The binder covered a long, mostly helical face of a mycobacterial ESAT-6-like protein, where a hydrophobic strip ran between polar and charged edges. Its two helices lay along that strip. All structures and binding effects here were computed, and experiments would be needed to confirm them.

Target sequence: MADILYNYAGMEACIGEMTQIHATAVALKMTGIAHRESLRGTWTGNAHMSFDDAFQRYLNVNERVEEASQRVIQALSTGTSDMQACEMQQCQVF

Starting binder, the first baseline: DLIEALQELLEELQEDLEENLEEAEEMYEMALEASEEDAEEDGDEEEEEELEEIIETAEKHFKLYEQMFAKIDKAKEKLR

Computed backbone of the complex, before any changes:
Amino acid sequence: MADILYNYAGMEACIGEMTQIHATAVALKMTGIAHRESLRGTWTGNAHMSFDDAFQRYLNVNERVEEASQRVIQALSTGTSDMQACEMQQCQVF
Amino acid sequence: DLIEALQELLEELQEDLEENLEEAEEMYEMALEASEEDAEEDGDEEEEEELEEIIETAEKHFKLYEQMFAKIDKAKEKLR
């Protein structure tokens, strides 16, 4: 019983941490898009081309982080729910 | 088992975040180089402010990566 409660608290804390990573990745994507638009307005000639290429690679990987964090959150949420359901069924015996 | 699956997913997330950091570093280097190239022509004080803004933004960005790496490490420890 105590070990199960520690696992639930640990998993809930992990969900919170991963949710913050996911939100941070989304925020960095949105901030990066806004920054790209601001910086491109000030650059002349070909200076922006190298930045645009690097920005696209950054954005692609940033979206992978967003998706990976979501997969962790989903797995944690599903596992926590299954464990909670099992624990409640055990309590019904009384 | 669920814990092993979670550890694998966390490792995948960590690897993606490491690659994301590397791409962010390159992105900010390109931004600094582009801004410096324009500044050399004019010596504009507004260009110096742009360089400082890019650097400050990069520092905040990298700080967030440090926090995200720490959260991944905490999750891996708690799920052991």

## Design 1: L13M and A34W

Binder Leu13 touched target Val65, Ala68 and Ser69, while Ala34 lay against target Trp43 and Ala47. The pair was predicted to impair binding severely. Met13 traded target Val65 for Met18 and Ile21, and Trp34 added Ser50 and Phe51. Either may have fitted awkwardly despite reaching further.

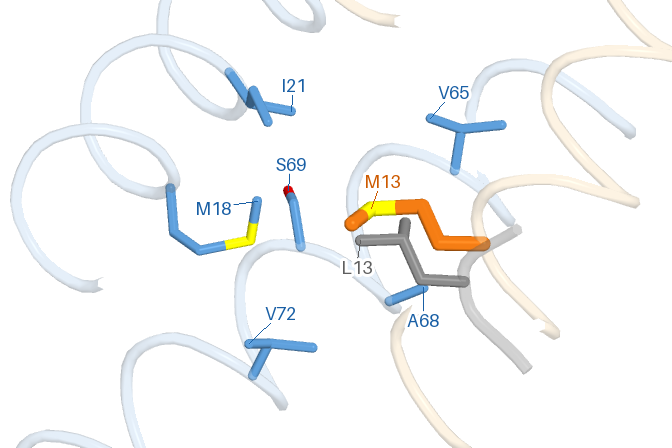
L13M near target Met18, Ile21 and Val65, with the old side chain gray, the new one orange and target residues blue. In every panel, a dashed line is a polar contact in that particular model; some don't hold up in repeat predictions, and the text doesn't count them.

## Design 2: A24F and K71N

Binder Ala24 touched target Tyr58. Lys71 lay along target Ile21, hydrogen-bonding to Gln20 and forming a salt bridge with Glu17. This design was predicted to bind worse. Phe24 found no new partner and Asn71 kept only Ile21, so unproductive bulk or shortened reach could have been responsible.

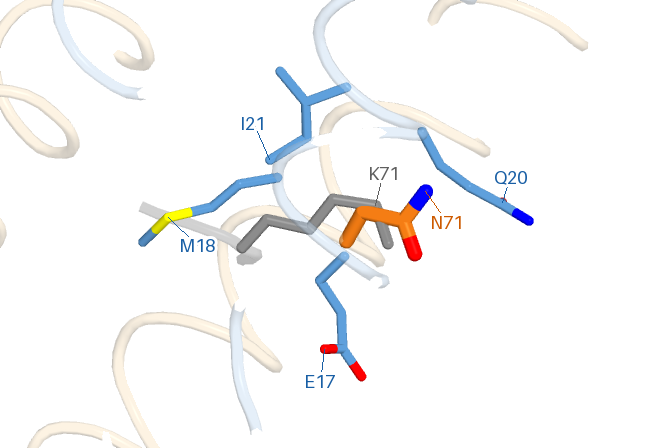
K71N beside target Glu17, Gln20 and Ile21.

## Design 3: L2T and N20Q

Binder Leu2 rested on target Gly79, and Asn20 contacted target Val61 and Val65 while hydrogen-bonding to Asn62. The substitutions were expected to hurt binding. Thr2 hardly reached Gly79, and the longer Gln20 moved its hydrogen bond to Tyr58, perhaps a poorer arrangement.

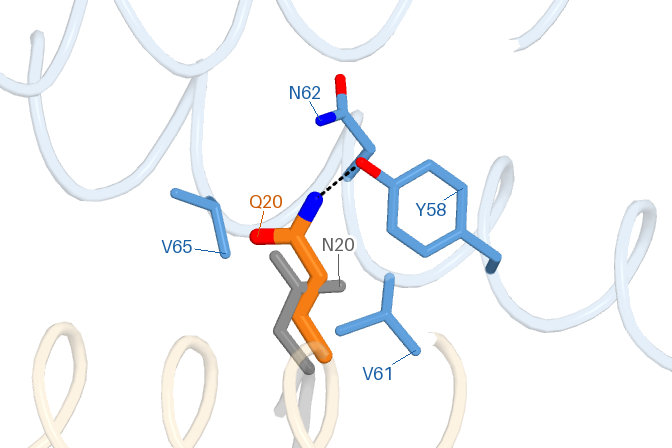
N20Q among target Tyr58, Val61, Asn62 and Val65.

## Design 4: E37K and K71L

Binder Glu37 only grazed target Ala47, while Lys71 held its salt bridge to target Glu17. Predicted binding was essentially unchanged. Lys37 stayed peripheral, and Leu71 covered target Glu17, Gln20 and Ile21 without polar bonds, suggesting that packing could substitute for the charge pair.

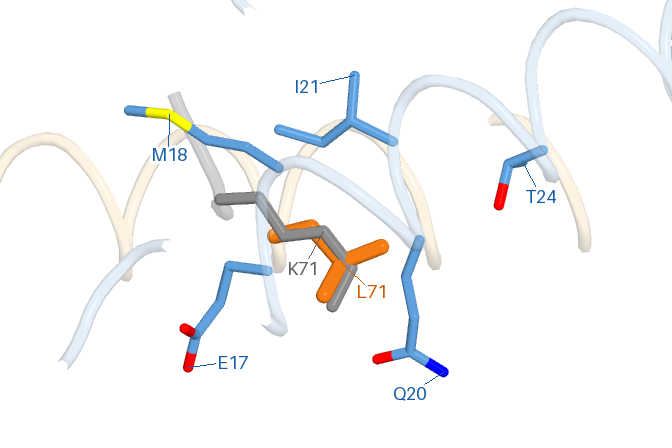
K71L beside target Glu17, Gln20 and Ile21.

## Design 5: E53Q and K71H

Binder Glu53 brushed target His35, and Lys71 spanned target Glu17, Gln20 and Ile21. The computed effect on binding was neutral. Gln53 had no stable partner, while His71 hydrogen-bonded to Glu17 and retained the other neighbors, apparently an adequate replacement.

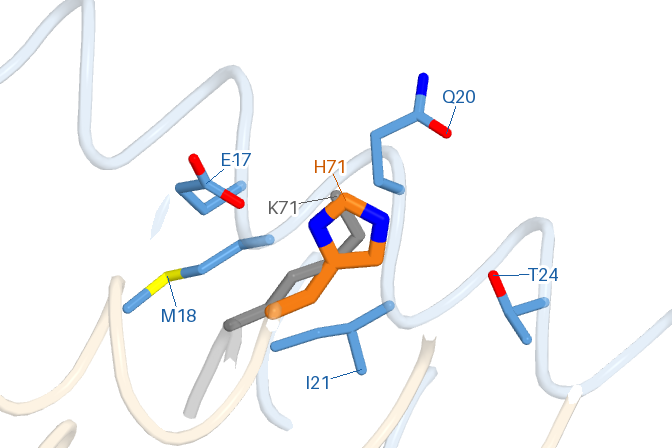
K71H beside target Glu17, Gln20 and Ile21.

## Design 6: L6Y and M30L

Binder Leu6 sat on target Ala75 and Leu76, and Met30 on target Ser50 and Phe51. This design was predicted to bind about as well as the baseline. Leu30 kept the same partners. Tyr6 added target Met11, possibly offset by binder Leu2 leaving target Gly79.

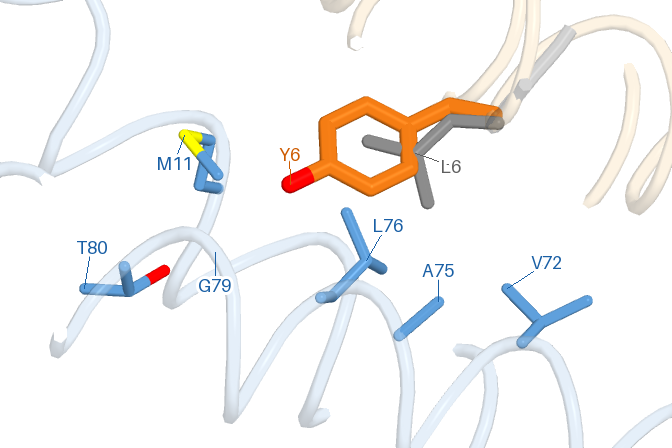
L6Y near target Met11, Ala75 and Leu76.

## Design 7: M27Y and K71R

Binder Met27 nestled against target Phe51, Ala54, Phe55 and Tyr58, while Lys71 paired with target Glu17. Together the substitutions were predicted to improve binding, and both entered the baseline.

Tyr27 packed against Phe51 and Phe55, Arg71 preserved the salt bridge, and binder His61 gained a hydrogen bond to target Thr31. An aromatic ring plausibly suited that aromatic patch, although neither substitution was tested alone.

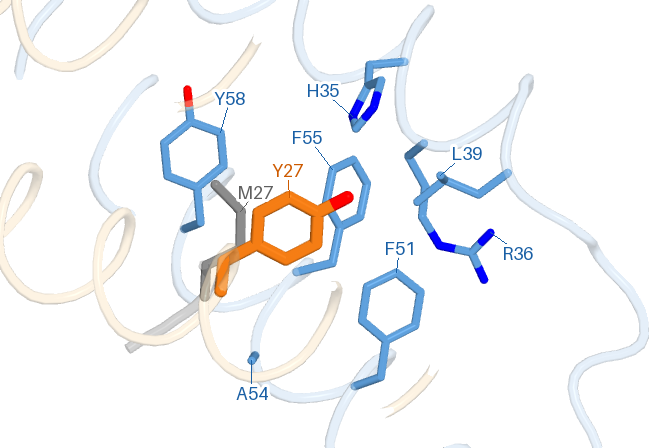
M27Y near target Phe51, Ala54, Phe55 and Tyr58.

## Design 8: L13W and E47T

Binder Leu13 now touched target Met18 and Ile21 as well as Val65, Ala68 and Ser69. Glu47 formed a salt bridge with target Arg40. The changes were computed to be strongly unfavorable for binding. Trp13 exchanged Ile21 for Val72, and Thr47 gave up the bridge for a hydrogen bond to target Thr42's backbone. Together with design 1, this suggested that the site preferred leucine's shape, though the lost bridge may also have mattered.

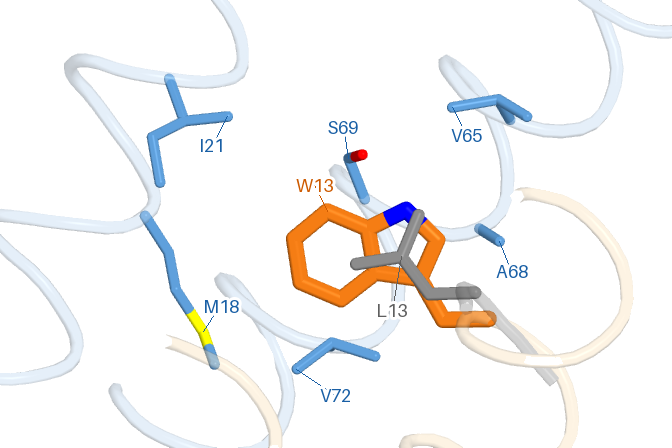
L13W among target Met18, Ile21, Val65 and Val72.

## Design 9: A31F and K74Y

Binder Ala31 touched target Phe51, and Lys74 leaned on target Glu17. The pair was predicted to boost binding and was carried into the baseline.

Phe31 reached target His35, Leu39 and Phe51, while Tyr74 stayed on Glu17. Binder Tyr27 also gained a hydrogen bond to target His35 and contact with Tyr58. The phenyl ring probably filled space that alanine left open, but Tyr74 could have contributed.

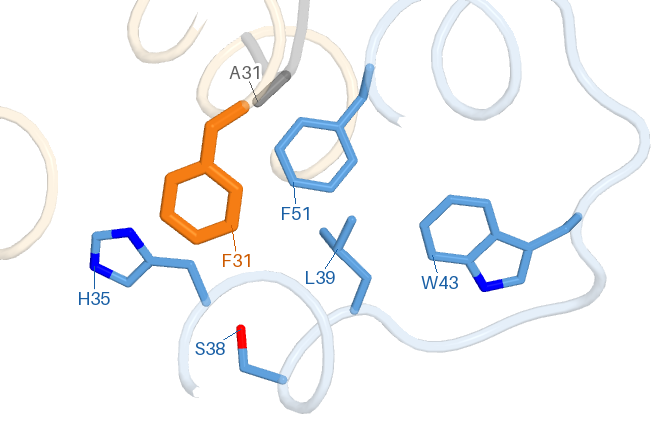
A31F among target His35, Leu39 and Phe51.

## Design 10: F31S and S35L

Binder Phe31 spanned target His35, Leu39 and Phe51, whereas Ser35 scarcely met Leu39. This design was predicted to bind much worse. Ser31 retained only Phe51. Leu35 did pack against Leu39, but apparently could not make up for the missing ring.

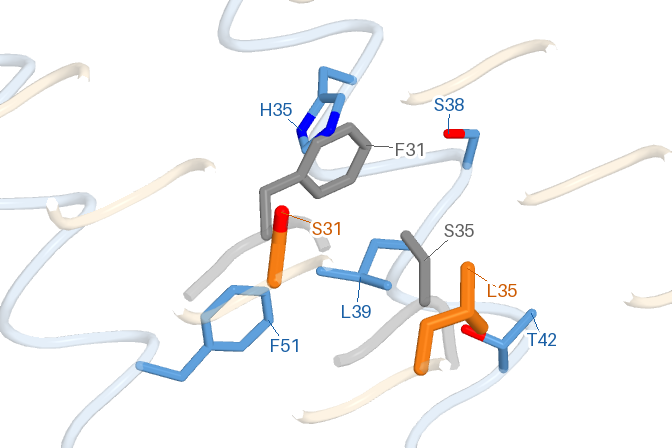
F31S and S35L near target His35, Leu39 and Phe51.

## Design 11: D38L and K78I

Binder Asp38 hydrogen-bonded to target His48 and the backbone of Arg40, and Lys78 touched target Cys14. The substitutions were predicted to diminish binding. Ile78 added target Gly10, but Leu38 only skimmed Leu39 and Arg40. Leucine's side chain cannot hydrogen-bond, so losing that polar anchor was a plausible cause.

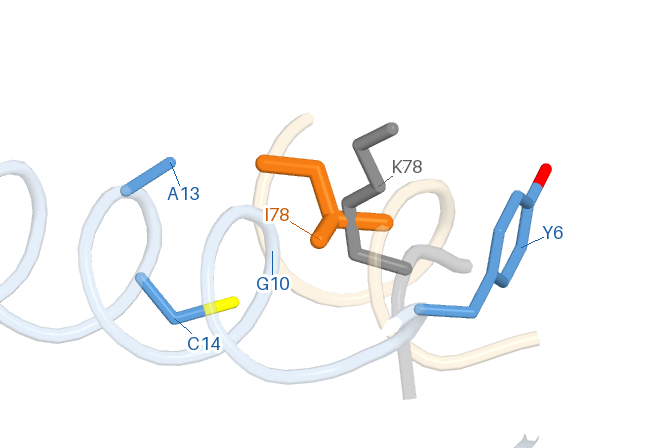
K78I near target Gly10, Ala13 and Cys14.

## Design 12: M30T and A34G

Binder Met30 covered target Ser50, Phe51 and Ala54, and Ala34 touched target Leu39. These changes were expected to hurt binding badly. Thr30 kept only Phe51, Gly34 just brushed target Trp43, and binder Tyr27 lost its hydrogen bond to target His35. Both substitutions removed packing surface, and both residues tend to favor helices less than those they replaced.

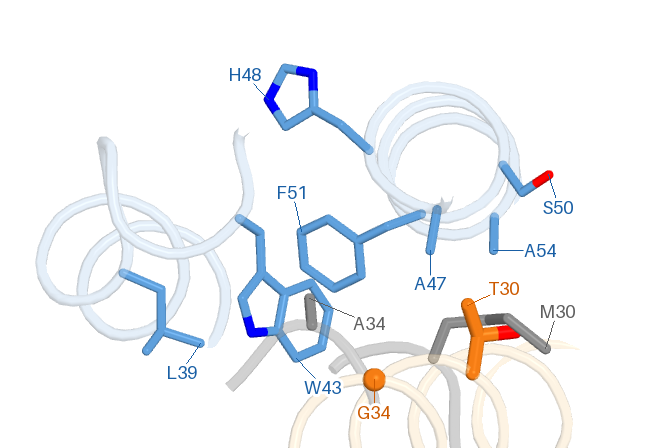
M30T and A34G near target Leu39, Trp43, Ser50, Phe51 and Ala54.

## Design 13: E23M and F31G

Binder Glu23 formed a salt bridge with target Arg57 and touched Tyr58 and Val61. Phe31 occupied the space by target His35, Leu39 and Phe51. A large loss of binding was predicted. Met23 kept Tyr58 and Val61 but lost Arg57, while Gly31 made only glancing contact with target Trp43 and Phe51. The result echoed design 10, again pointing toward the ring, though the broken bridge may have added to the cost.

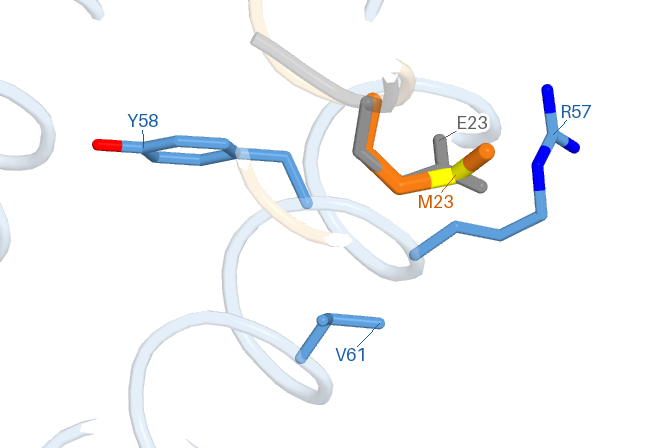
E23M beside target Arg57, Tyr58 and Val61.

## Design 14: D16Y and M68Y

Binder Asp16 paired with target Arg64, and Met68 lay on target Ile21 and Thr24. The tyrosines were together predicted to impair binding sharply. Tyr16 added target Val65 and Ala68, and Tyr68 hydrogen-bonded to Thr24. However, Arg64 lost its salt bridges to binder positions 16 and 19, which may have outweighed those gains.

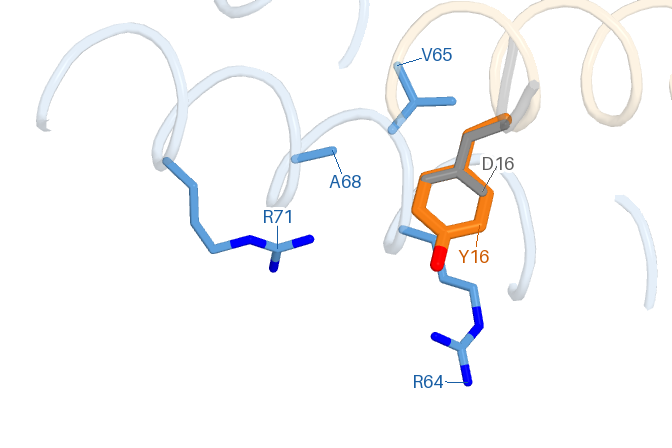
D16Y near target Arg64, Val65 and Ala68.

## Design 15: L10D and L64S

Binder Leu10 packed against target Met18 and Val72, and Leu64 against target Thr24. This design was predicted to bind far worse, and its position on the target could not be modelled reliably. New contacts were therefore unknown, although placing a charge against the hydrophobic strip was a likely penalty.

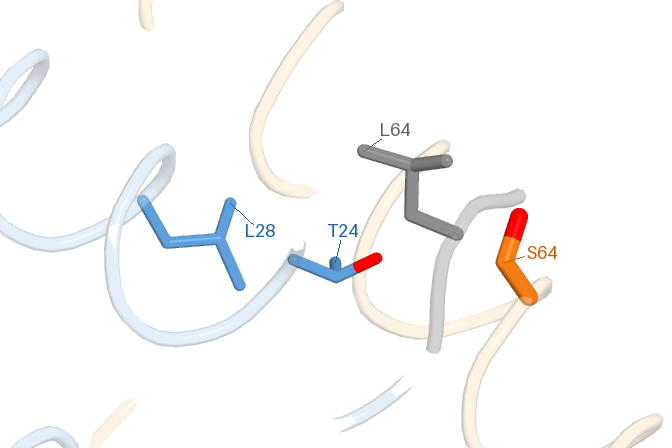
L64S near target Thr24 and Leu28, with the variant laid onto the baseline's pose.

## Design 16: L9E and E37D

Binder Leu9 touched target Arg71 and Val72, while Glu37 now hydrogen-bonded to target His48. The pair was computed to be highly unfavorable for binding. Glu9 formed a salt bridge with Arg71 but left Val72, as did binder Leu10, and the shorter Asp37 had no steady contact. The new charge pair seemingly could not repay the lost packing and hydrogen bond.

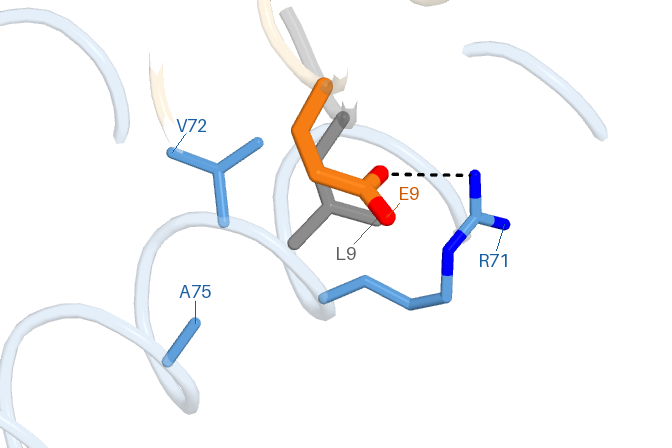
L9E near target Arg71, Val72 and Ala75.

## What the predictions favored

Design 9 was the best overall. It carried M27Y, K71R, A31F and K74Y and was predicted to bind far better than the starting binder, with a confidently modelled interface.

Final binder: DLIEALQELLEELQEDLEENLEEAEEYYEMFLEASEEDAEEDGDEEEEEELEEIIETAEKHFKLYEQMFARIDYAKEKLR

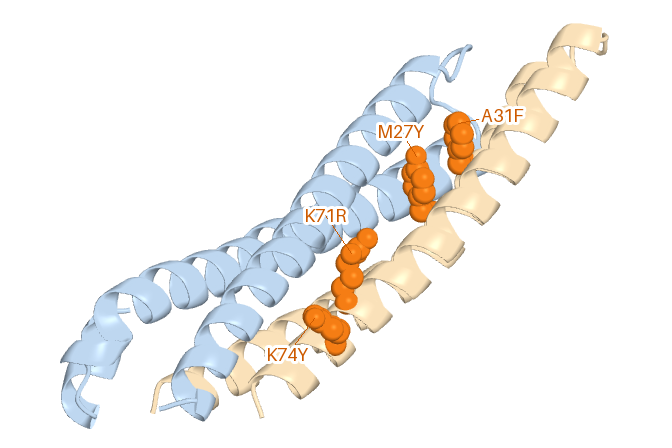
The final complex, with the target pale blue, the binder pale orange and side chains that differ from the start as orange spheres.

Because substitutions came in pairs, individual preferences remained inferences. The predictions favored aromatic residues at binder positions 27 and 31, against the target patch around His35, Leu39, Phe51 and Phe55. Nearby, position 30 suited methionine or leucine, and position 34 alanine. Leucines at binder positions 9, 10 and 13 suited the strip around target Met18, Val65 and Val72.

At the edges, the predictions favored keeping binder Asp16 and Glu19 against target Arg64, Glu23 against Arg57, and Glu37 and Asp38 by His48. Binder position 71 accepted several side chains able to reach target Glu17, Gln20 and Ile21, with arginine in the best design.

The changes to avoid were shrinking the binder's central hydrophobic residues, putting charges on the nonpolar strip, and trading polar anchors for bulk, since additional contacts alone often came with worse predicted binding.